# A minibinder against a transcriptional regulator from Alphaproteobacteria

Target sequence: MTLTCQFEPTVKARADRDPEFRRALVAEAVNSFVEGDIATMKTLLRDYINATDGFDAVAGTLGKSSKSLMRSLGPKGNPQLDTLAPLMAYAARRERIGGFTVVAAG

Starting binder: SEVTPRQLVRILARIDEKLEAFLAANPGASAADLQRFAEEQHPGLLEEFSERYPEADRESIARTLAEGQGEFVAEKARALQ

In silico complex, binder last:
Amino acid sequence: MTLTCQFEPTVKARADRDPEFRRALVAEAVNSFVEGDIATMKTLLRDYINATDGFDAVAGTLGKSSKSLMRSLGPKGNPQLDTLAPLMAYAARRERIGGFTVVAAG
Amino acid sequence: SEVTPRQLVRILARIDEKLEAFLAANPGASAADLQRFAEEQHPGLLEEFSERYPEADRESIARTLAEGQGEFVAEKARALQ
Repeated sequence: MTLTCQFEPTVKARADRDPEFRRALVAEAVNSFVEGDIATMKTLLRDYINATDGFDAVAGTLGKSSKSLMRSLGPKGNPQLDTLAPLMAYAARRERIGGFTVVAAG
Repeated sequence: SEVTPRQLVRILARIDEKLEAFLAANPGASAADLQRFAEEQHPGLLEEFSERYPEADRESIARTLAEGQGEFVAEKARALQ
């Protein structure tokens, strides 16, 4: 490893150049929620926000402060449904997701 | 086959989650502490994702983990300063 390197945020670098990656972030956040894996869901949503419009802009859209949204999606946060639902709607609109289809487990 | 985008985001999220949880539980942790923790997690994460994604090449998973762990450690270590 070099002693000096150019660091880009891991998720942002990929998300900026790859719409499929951005849609994957959203899809896996939903899957994590359905699995009951809230820690993964929160991580994916934080990653998505950081990789797209950022916490200031997204929190403003949701009627919350940036710090409040960050805290609710942080490791100890317990986001309420009236935060999660508008956040998911924002992400679906931005990524042009028309809906989700149920797939039966094999 | 190579790790897919859906597998990739899940692997990166797991790494991110583990490192964030470590930092939250260890507020005095140094960058060196974080690096050591990441190295300790690597074998277990490789086993976890090899089982979760049997269709993916184990070597592709290992490469994804190593790259992702290095990138997240660097990202979070910078935030500690």

Every structure here is computed, and every change in binding is a model's judgement of a predicted interface, not a measurement.

## The middle of helix 1

Trial 1 is A13S+D16Y+E71P. Binder Ala13 rests on target Leu44, Asp16 on target Thr43 near the like-charged Asp47, and Glu71, in helix 3, on target Thr10. Predicted binding is greatly reduced, and the model cannot place the variant reliably. Proline probably disrupts helix 3, though a hydroxyl against leucine or a bulky ring at 16 could also hurt.

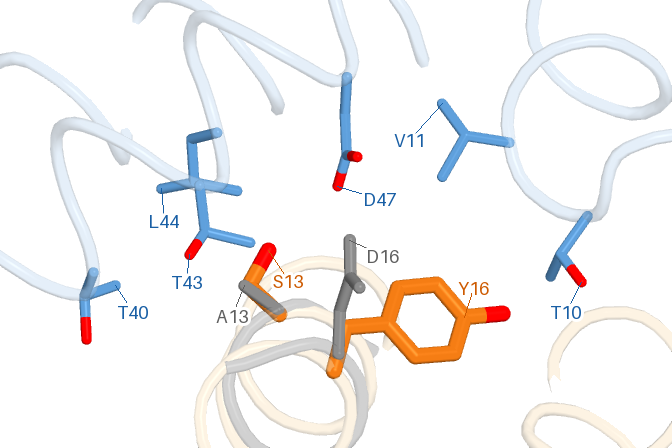
D16Y and A13S laid onto the parent's pose, with old side chains gray, new ones orange and target residues, including Thr43, Leu44 and Asp47, blue. Only one of the repeated predictions is pictured each time, with dashes for its possible hydrogen bonds; some don't hold up in repeat predictions, and the text doesn't count them.

Trial 2, A13E+D16H+E75Q, revisits the same helix 1 positions and changes binder Glu75, which touches target Pro9 and hydrogen-bonds to Thr10. It scores far below the parent sequence. The binder docks differently, with Glu13 against target Leu3, His16 against Leu3 and Phe7, and both His16 and Gln75 hydrogen-bonding to Gln6. A charge facing target Leu44 may make the original arrangement untenable.

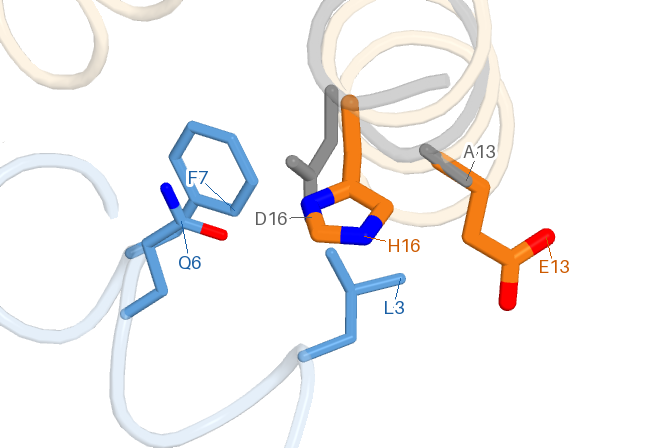
D16H and A13E by target Leu3, Gln6 and Phe7, with the old binder laid onto the new pose.

## Helix 1 and the surface around target Leu25 and Glu28

In trial 3, L8Q+V9M+R10E, the binder residues replaced are Leu8, against target Arg14 and Phe21; Val9, among target Phe21, Ala24, Leu25, Glu28 and Leu44; and Arg10, salt-bridged to target Glu28 and Glu35. The variant is much less likely to bind, by the model, and has no dependable placement. Putting glutamate opposite acidic residues is the obvious suspect, although the hydrophobic contacts are altered too.

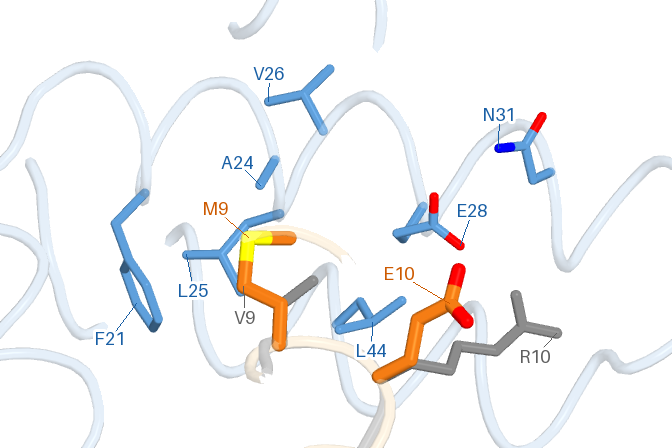
V9M and R10E laid onto the parent's pose near target Phe21, Leu25, Glu28 and Leu44.

Trial 4 is V9A+E17H+E20M, all in helix 1. Binder Val9 occupies that largely hydrophobic patch, Glu17 touches target Ala39, and Glu20 only grazes target Arg46 and Pro75. Predicted binding is improved, and this becomes the parent sequence. Ala9 keeps just target Ala24 and Leu25, but His17 adds Thr43, and Met20 lies against Arg46 and Pro75. Elsewhere, binder Arg6 reaches target Ala24, Arg10 pairs with Asp37, and Phe72 meets Val11. A smaller residue at 9 may let the helix settle better, but the credit could equally belong to 17 or 20.

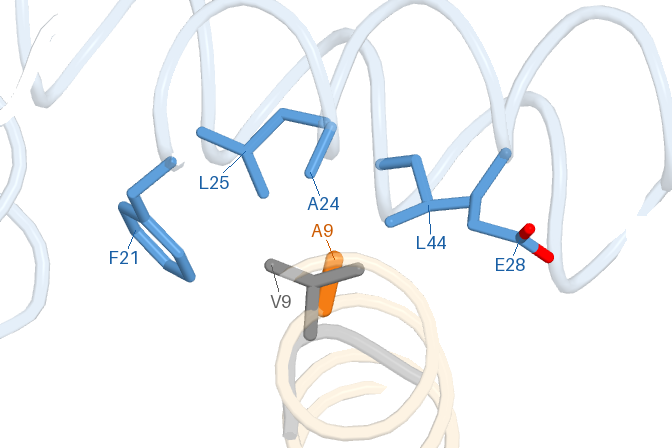
V9A with target Phe21, Ala24, Leu25, Glu28 and Leu44.

Trial 5, A9Y+R10T+R52Y, replaces the new Ala9 and two binder arginines. Arg10 pairs with target Glu28, Glu35 and Asp37 and hydrogen-bonds to Ser32, while Arg52 reaches Glu35 from helix 2. The combination is predicted to be severely damaging, and no trustworthy complex emerges. Plausibly the acidic patch is left without partners while tyrosine crowds position 9.

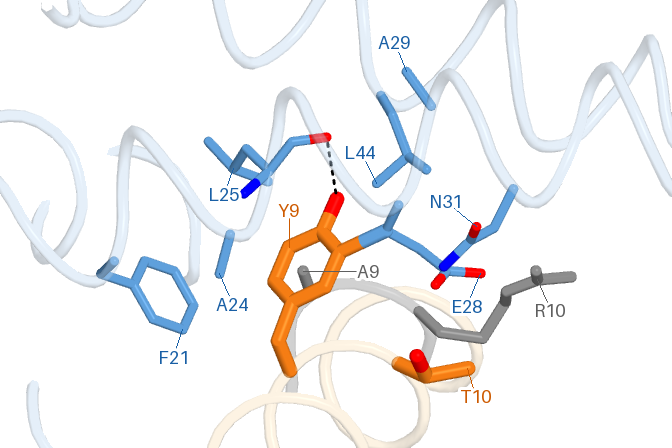
A9Y and R10T near target Ala24, Leu25 and Glu28.

Trial 6 is R6Y+R10N+A24D. Binder Arg6 lies along target Ala24 and Ala27 and pairs with Glu28, Arg10 serves the acidic patch, and the binder's own Ala24 brushes target Pro75. This underperforms badly in silico. Tyr6 keeps the same neighbours, Asn10 hydrogen-bonds to target Glu28, and Asp24 finds target Lys76, but the salt bridges from 6 and 10 are gone. Neutral contacts seem a poor substitute here.

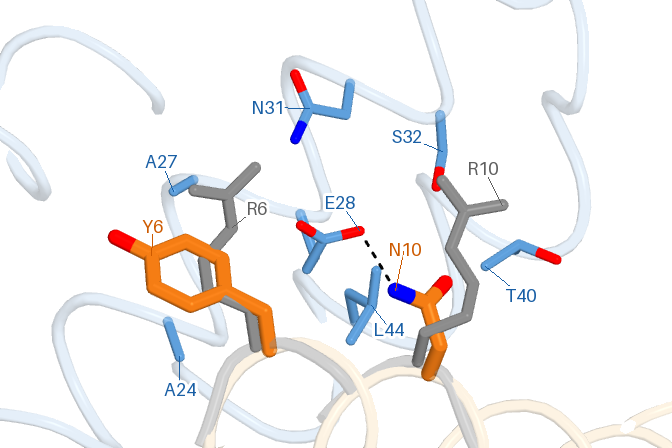
R10N and R6Y near target Ala24, Ala27, Glu28 and Ser32.

## The periphery of the interface

Trial 7, E51K+R78I, changes binder residues in helices 2 and 3, neither in lasting contact with the target. It scores above the parent sequence, and both mutations are carried forward. The new side chains make no consistent contact either, so the interface does not explain the gain. Lys51 might help by removing negative charge next to Arg52.

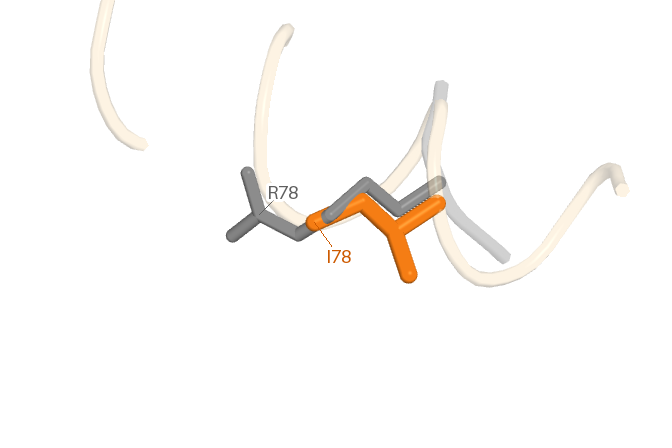
R78I, with no target residue close enough to draw.

Trial 8, E2P+Q69L+A77S, also involves binder residues that stand clear of the target, one near the N-terminus and two in helix 3. Predicted binding is sharply reduced. The replacements stay clear too, but binder Arg6 loses its packing against target Glu28 as Arg10 gains it, Ala9 leaves target Ala24, and His17 leaves Thr43. Perhaps an internal change alters how helix 1 sits.

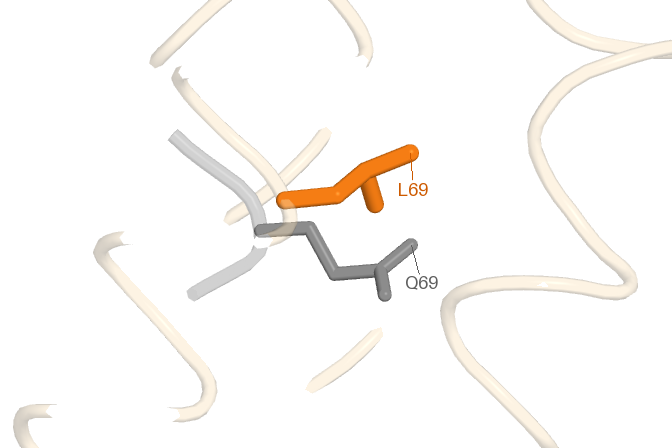
Q69L, with no target residue within drawing range.

Trial 9 is A21N+S30T+S50T, in helix 1, the following loop and helix 2, again at positions without regular target contact. The variant is less likely to bind, by the model. Asn21 just reaches target Pro75 and binder Arg6 loses target Ala27, small changes that offer no clear explanation.

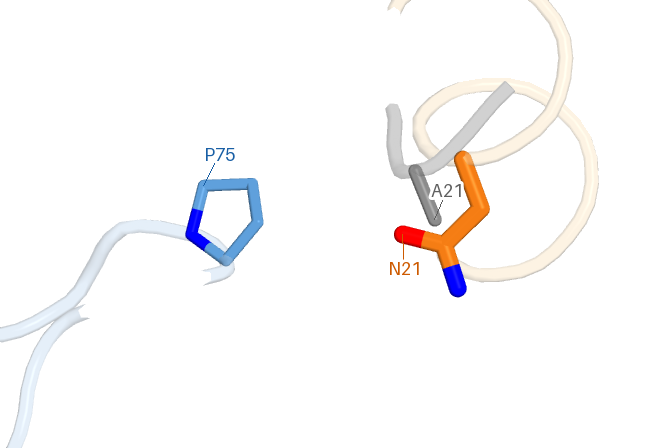
A21N beside target Pro75.

## The binding face of helix 1

Trial 10, R6Q+L12K+A13P, changes binder Arg6, still paired with target Glu28; Leu12, against target Val11; and Ala13, against target Thr43 and Leu44. It scores far below the parent sequence, with no convincing docking. Proline in the middle of the main binding helix could suffice, even without the lost salt bridge and the charge introduced beside a valine.

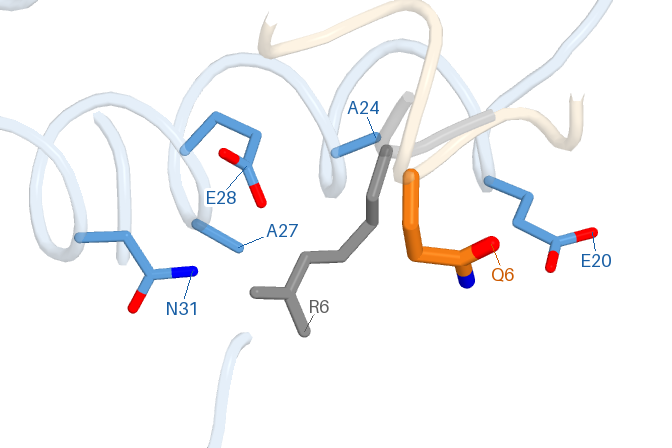
R6Q laid onto the parent's pose near target Ala24, Ala27 and Glu28.

Trial 11 is A9S+D16E+F72Y. Binder Ala9 touches target Ala24 and Leu25, Asp16 sits by target Thr43 and Asp47, and Phe72 rests on target Val11. Conservative as they look, the mutations are predicted to be highly damaging, and the model settles on no binding mode. Two add hydroxyls at nonpolar contacts, and the longer acid may approach target Asp47 more closely.

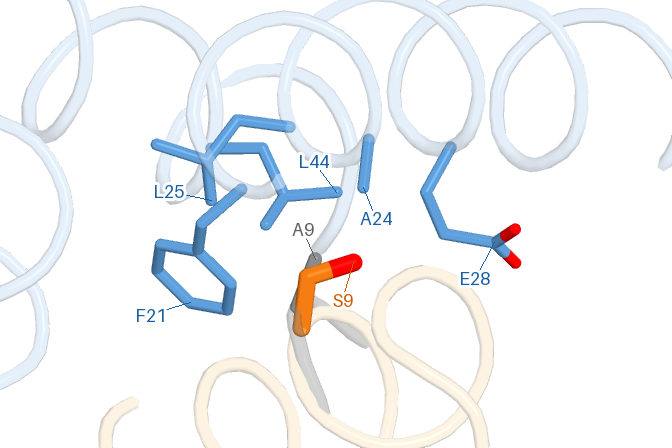
A9S with target Phe21, Ala24, Leu25 and Leu44.

With R6K+L12M+D16S, trial 12 returns to binder Arg6 on target Ala24, Ala27 and Glu28, Leu12 on Val11, and Asp16 on Thr43. Predicted binding is heavily reduced. Lys6 touches target Glu28 without a salt bridge and misses both alanines, while Met12 keeps Val11. Ser16 hardly reaches target Thr43, and binder His17 loses it. Removing the like charge at 16 does not rescue the variant, perhaps because packing is lost at both ends of this face.

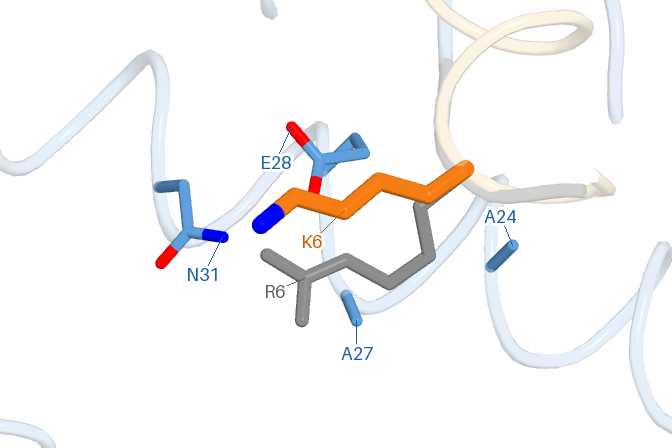
R6K near target Ala24, Ala27 and Glu28.

Trial 13 is P5Y+A9I+R14T. Binder Pro5 touches target Glu20, Ala9 touches Ala24 and Leu25, and binder Arg14 skims target Thr40. The variant underperforms in silico. Tyr5 hydrogen-bonds to target Asp18 and leans on Phe21, Ile9 recovers the neighbours valine had, and Thr14 makes no stable contact. However, binder Arg6 loses target Ala24 and Ala27, and Ala13 loses Thr43, so the added bulk may prop the helix away.

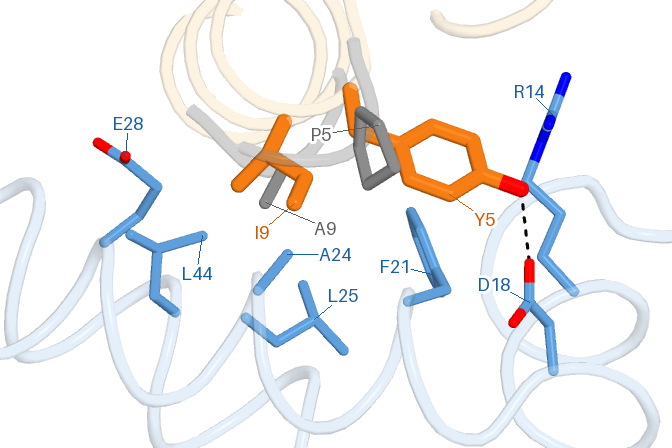
A9I and P5Y near target Asp18, Phe21, Leu25 and Leu44.

## Helix 3, its preceding loop and the target's acidic patch

Trial 14, A56V+S60Q, alters the loop and the early part of helix 3, both away from the target. The pair is predicted to be tolerated, scoring about level with the parent sequence, which is retained. Neither new residue engages the target, which probably explains the indifference, though binder Arg10 gains packing against target Glu28 and Phe72 against Thr10.

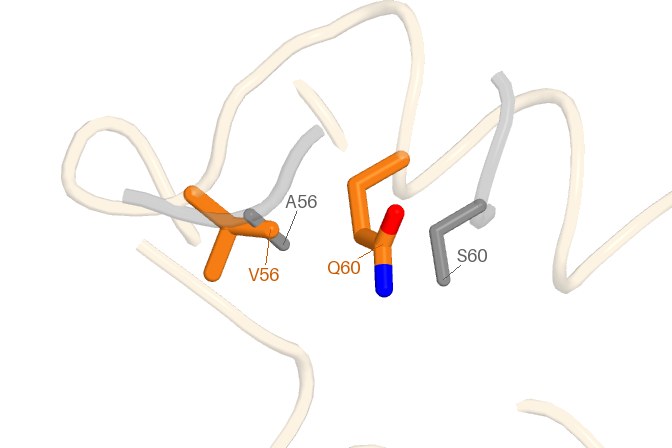
A56V and S60Q, with no target residue near enough to show.

Trial 15 is R6K+R10K+F72L. Both binder arginines pair with target Glu28, Arg10 also binds Glu35 and Ser32, and Phe72 touches target Val11. By the model, this variant is far less likely to bind. The binder shifts, neither lysine holds a contact, and Leu72 scarcely reaches Val11. Binder Ala13 and His17 lose target Thr43, and Arg52 loses Glu35. Charge alone appears insufficient, perhaps because arginine's broad guanidinium can bridge partners in ways lysine cannot.

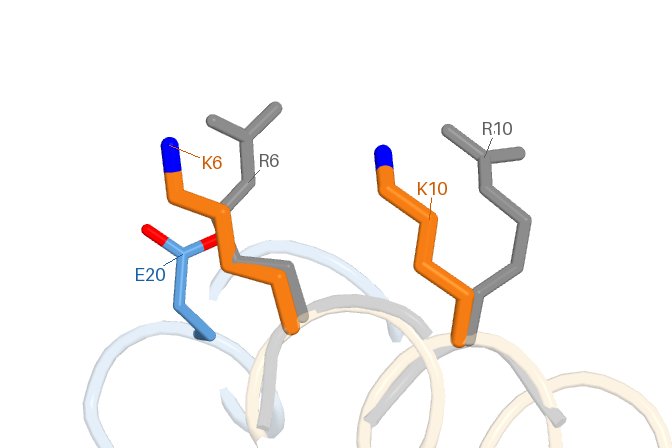
R10K and R6K with target Glu20, the old binder laid onto the new pose.

Trial 16, R10S+H17Y+E71S, replaces Arg10 again, along with binder His17, on target Ala39 and Thr43, and Glu71, which touches target Thr10 and hydrogen-bonds to the Val11 backbone. It scores far below the parent sequence. Tyr17 preserves histidine's contacts, but Ser10 merely touches target Glu28, Ser71 only brushes target Glu8 and Pro9, and binder Arg52 lets go of Glu35. The serines are probably too short for these polar interactions.

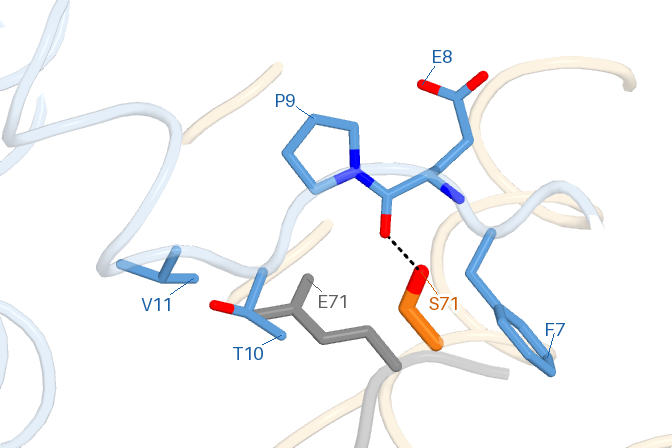
E71S near target Glu8, Pro9, Thr10 and Val11.

## The far end of helix 1

Trial 17 is R10N+D16W+M20W, changing binder Arg10 at the acidic patch, Asp16 on target Thr43, and Met20 on target Arg46 and Pro75. It underperforms by a wide margin in silico. The binder moves, leaving Asn10 against target Glu28 with no salt bridge, Trp16 on Val11 and Arg14, and Trp20 on Thr4 and Phe7. Binder Arg6 loses target Ala24, and Ala13 loses Leu44. Without Arg10 as an anchor, the large rings may draw the helix toward another surface.

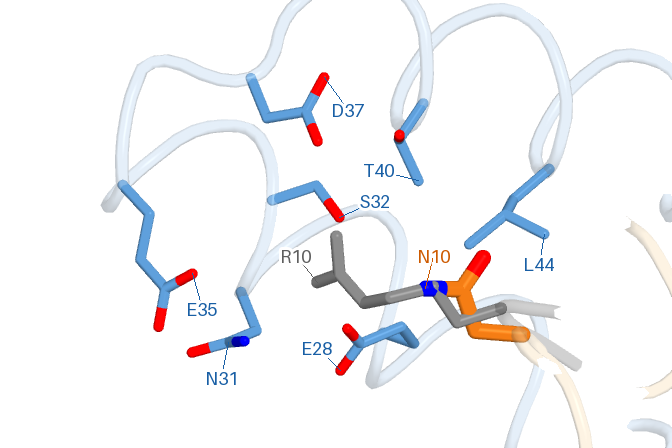
R10N near target Glu28, Ser32, Glu35 and Asp37.

Trial 18, A21N+S50T+A77S, changes one residue in each binder helix, none in sustained contact with the target. The combination is predicted to be advantageous and is kept. Of the new residues only Asn21 touches the target, lightly, at Pro75. Binder Arg52 adds a salt bridge to target Glu28, packing against Glu28 passes from Arg6 to Arg10, and packing against target Arg14 passes from Leu8 to Leu12. All three mutations appeared in lower-scoring variants in trials 8 and 9, so their effects seem indirect and dependent on context.

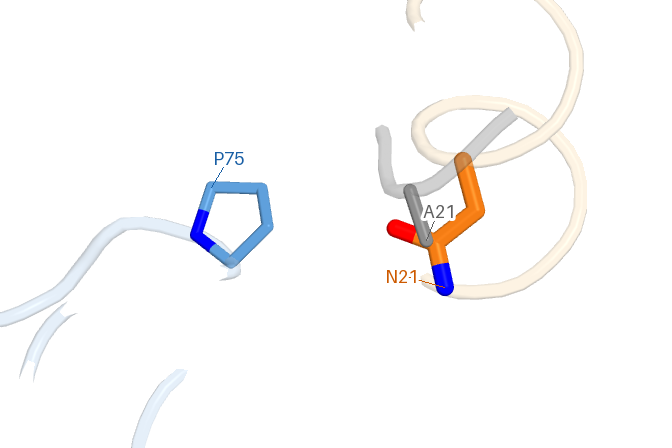
A21N next to target Pro75.

## The whole interface

The best design is that of trial 18, carrying V9A+E17H+E20M+A21N+S50T+E51K+A77S+R78I. It scores far above the starting binder, with a confidently predicted interface in which Ile78 now touches target Phe7.

Final binder: SEVTPRQLARILARIDHKLMNFLAANPGASAADLQRFAEEQHPGLLEEFTKRYPEADRESIARTLAEGQGEFVAEKSIALQ

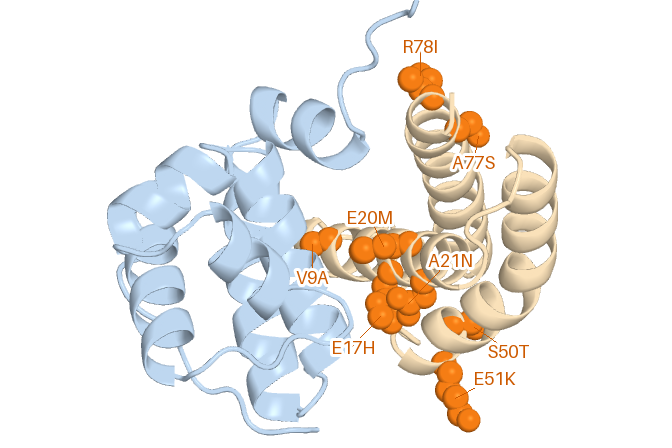
The final complex, with the target pale blue, the binder pale orange and side chains that differ from the start as orange spheres.

Since mutations always came in groups, the preferences at single positions are inferences. The predictions most consistently favor arginine at binder positions 6 and 10, supported by Arg52, facing the target's acidic patch of Glu28, Glu35 and Asp37. Every variant replacing one of these scores far lower, even with lysine at 6 and 10.

Along helix 1, they favor small nonpolar residues at 9 and 13, against target Ala24, Leu25, Thr43 and Leu44, flanked by Leu8 and Leu12 on target Phe21. Further along, His17 suits target Ala39 and Thr43, and Met20 suits Arg46 and Pro75. No variant replacing Asp16 does better, despite its like-charged neighbour. Helix 3 holds target Pro9 and Thr10 through Phe72 and hydrogen bonds from Glu75, while Glu71 pairs with target Arg14.

The predictions argue against proline within the contacting helices, bulky or polar residues at 9, polar residues at 13, large aromatics at 16, and exchanging the salt bridges to the acidic patch for extra packing.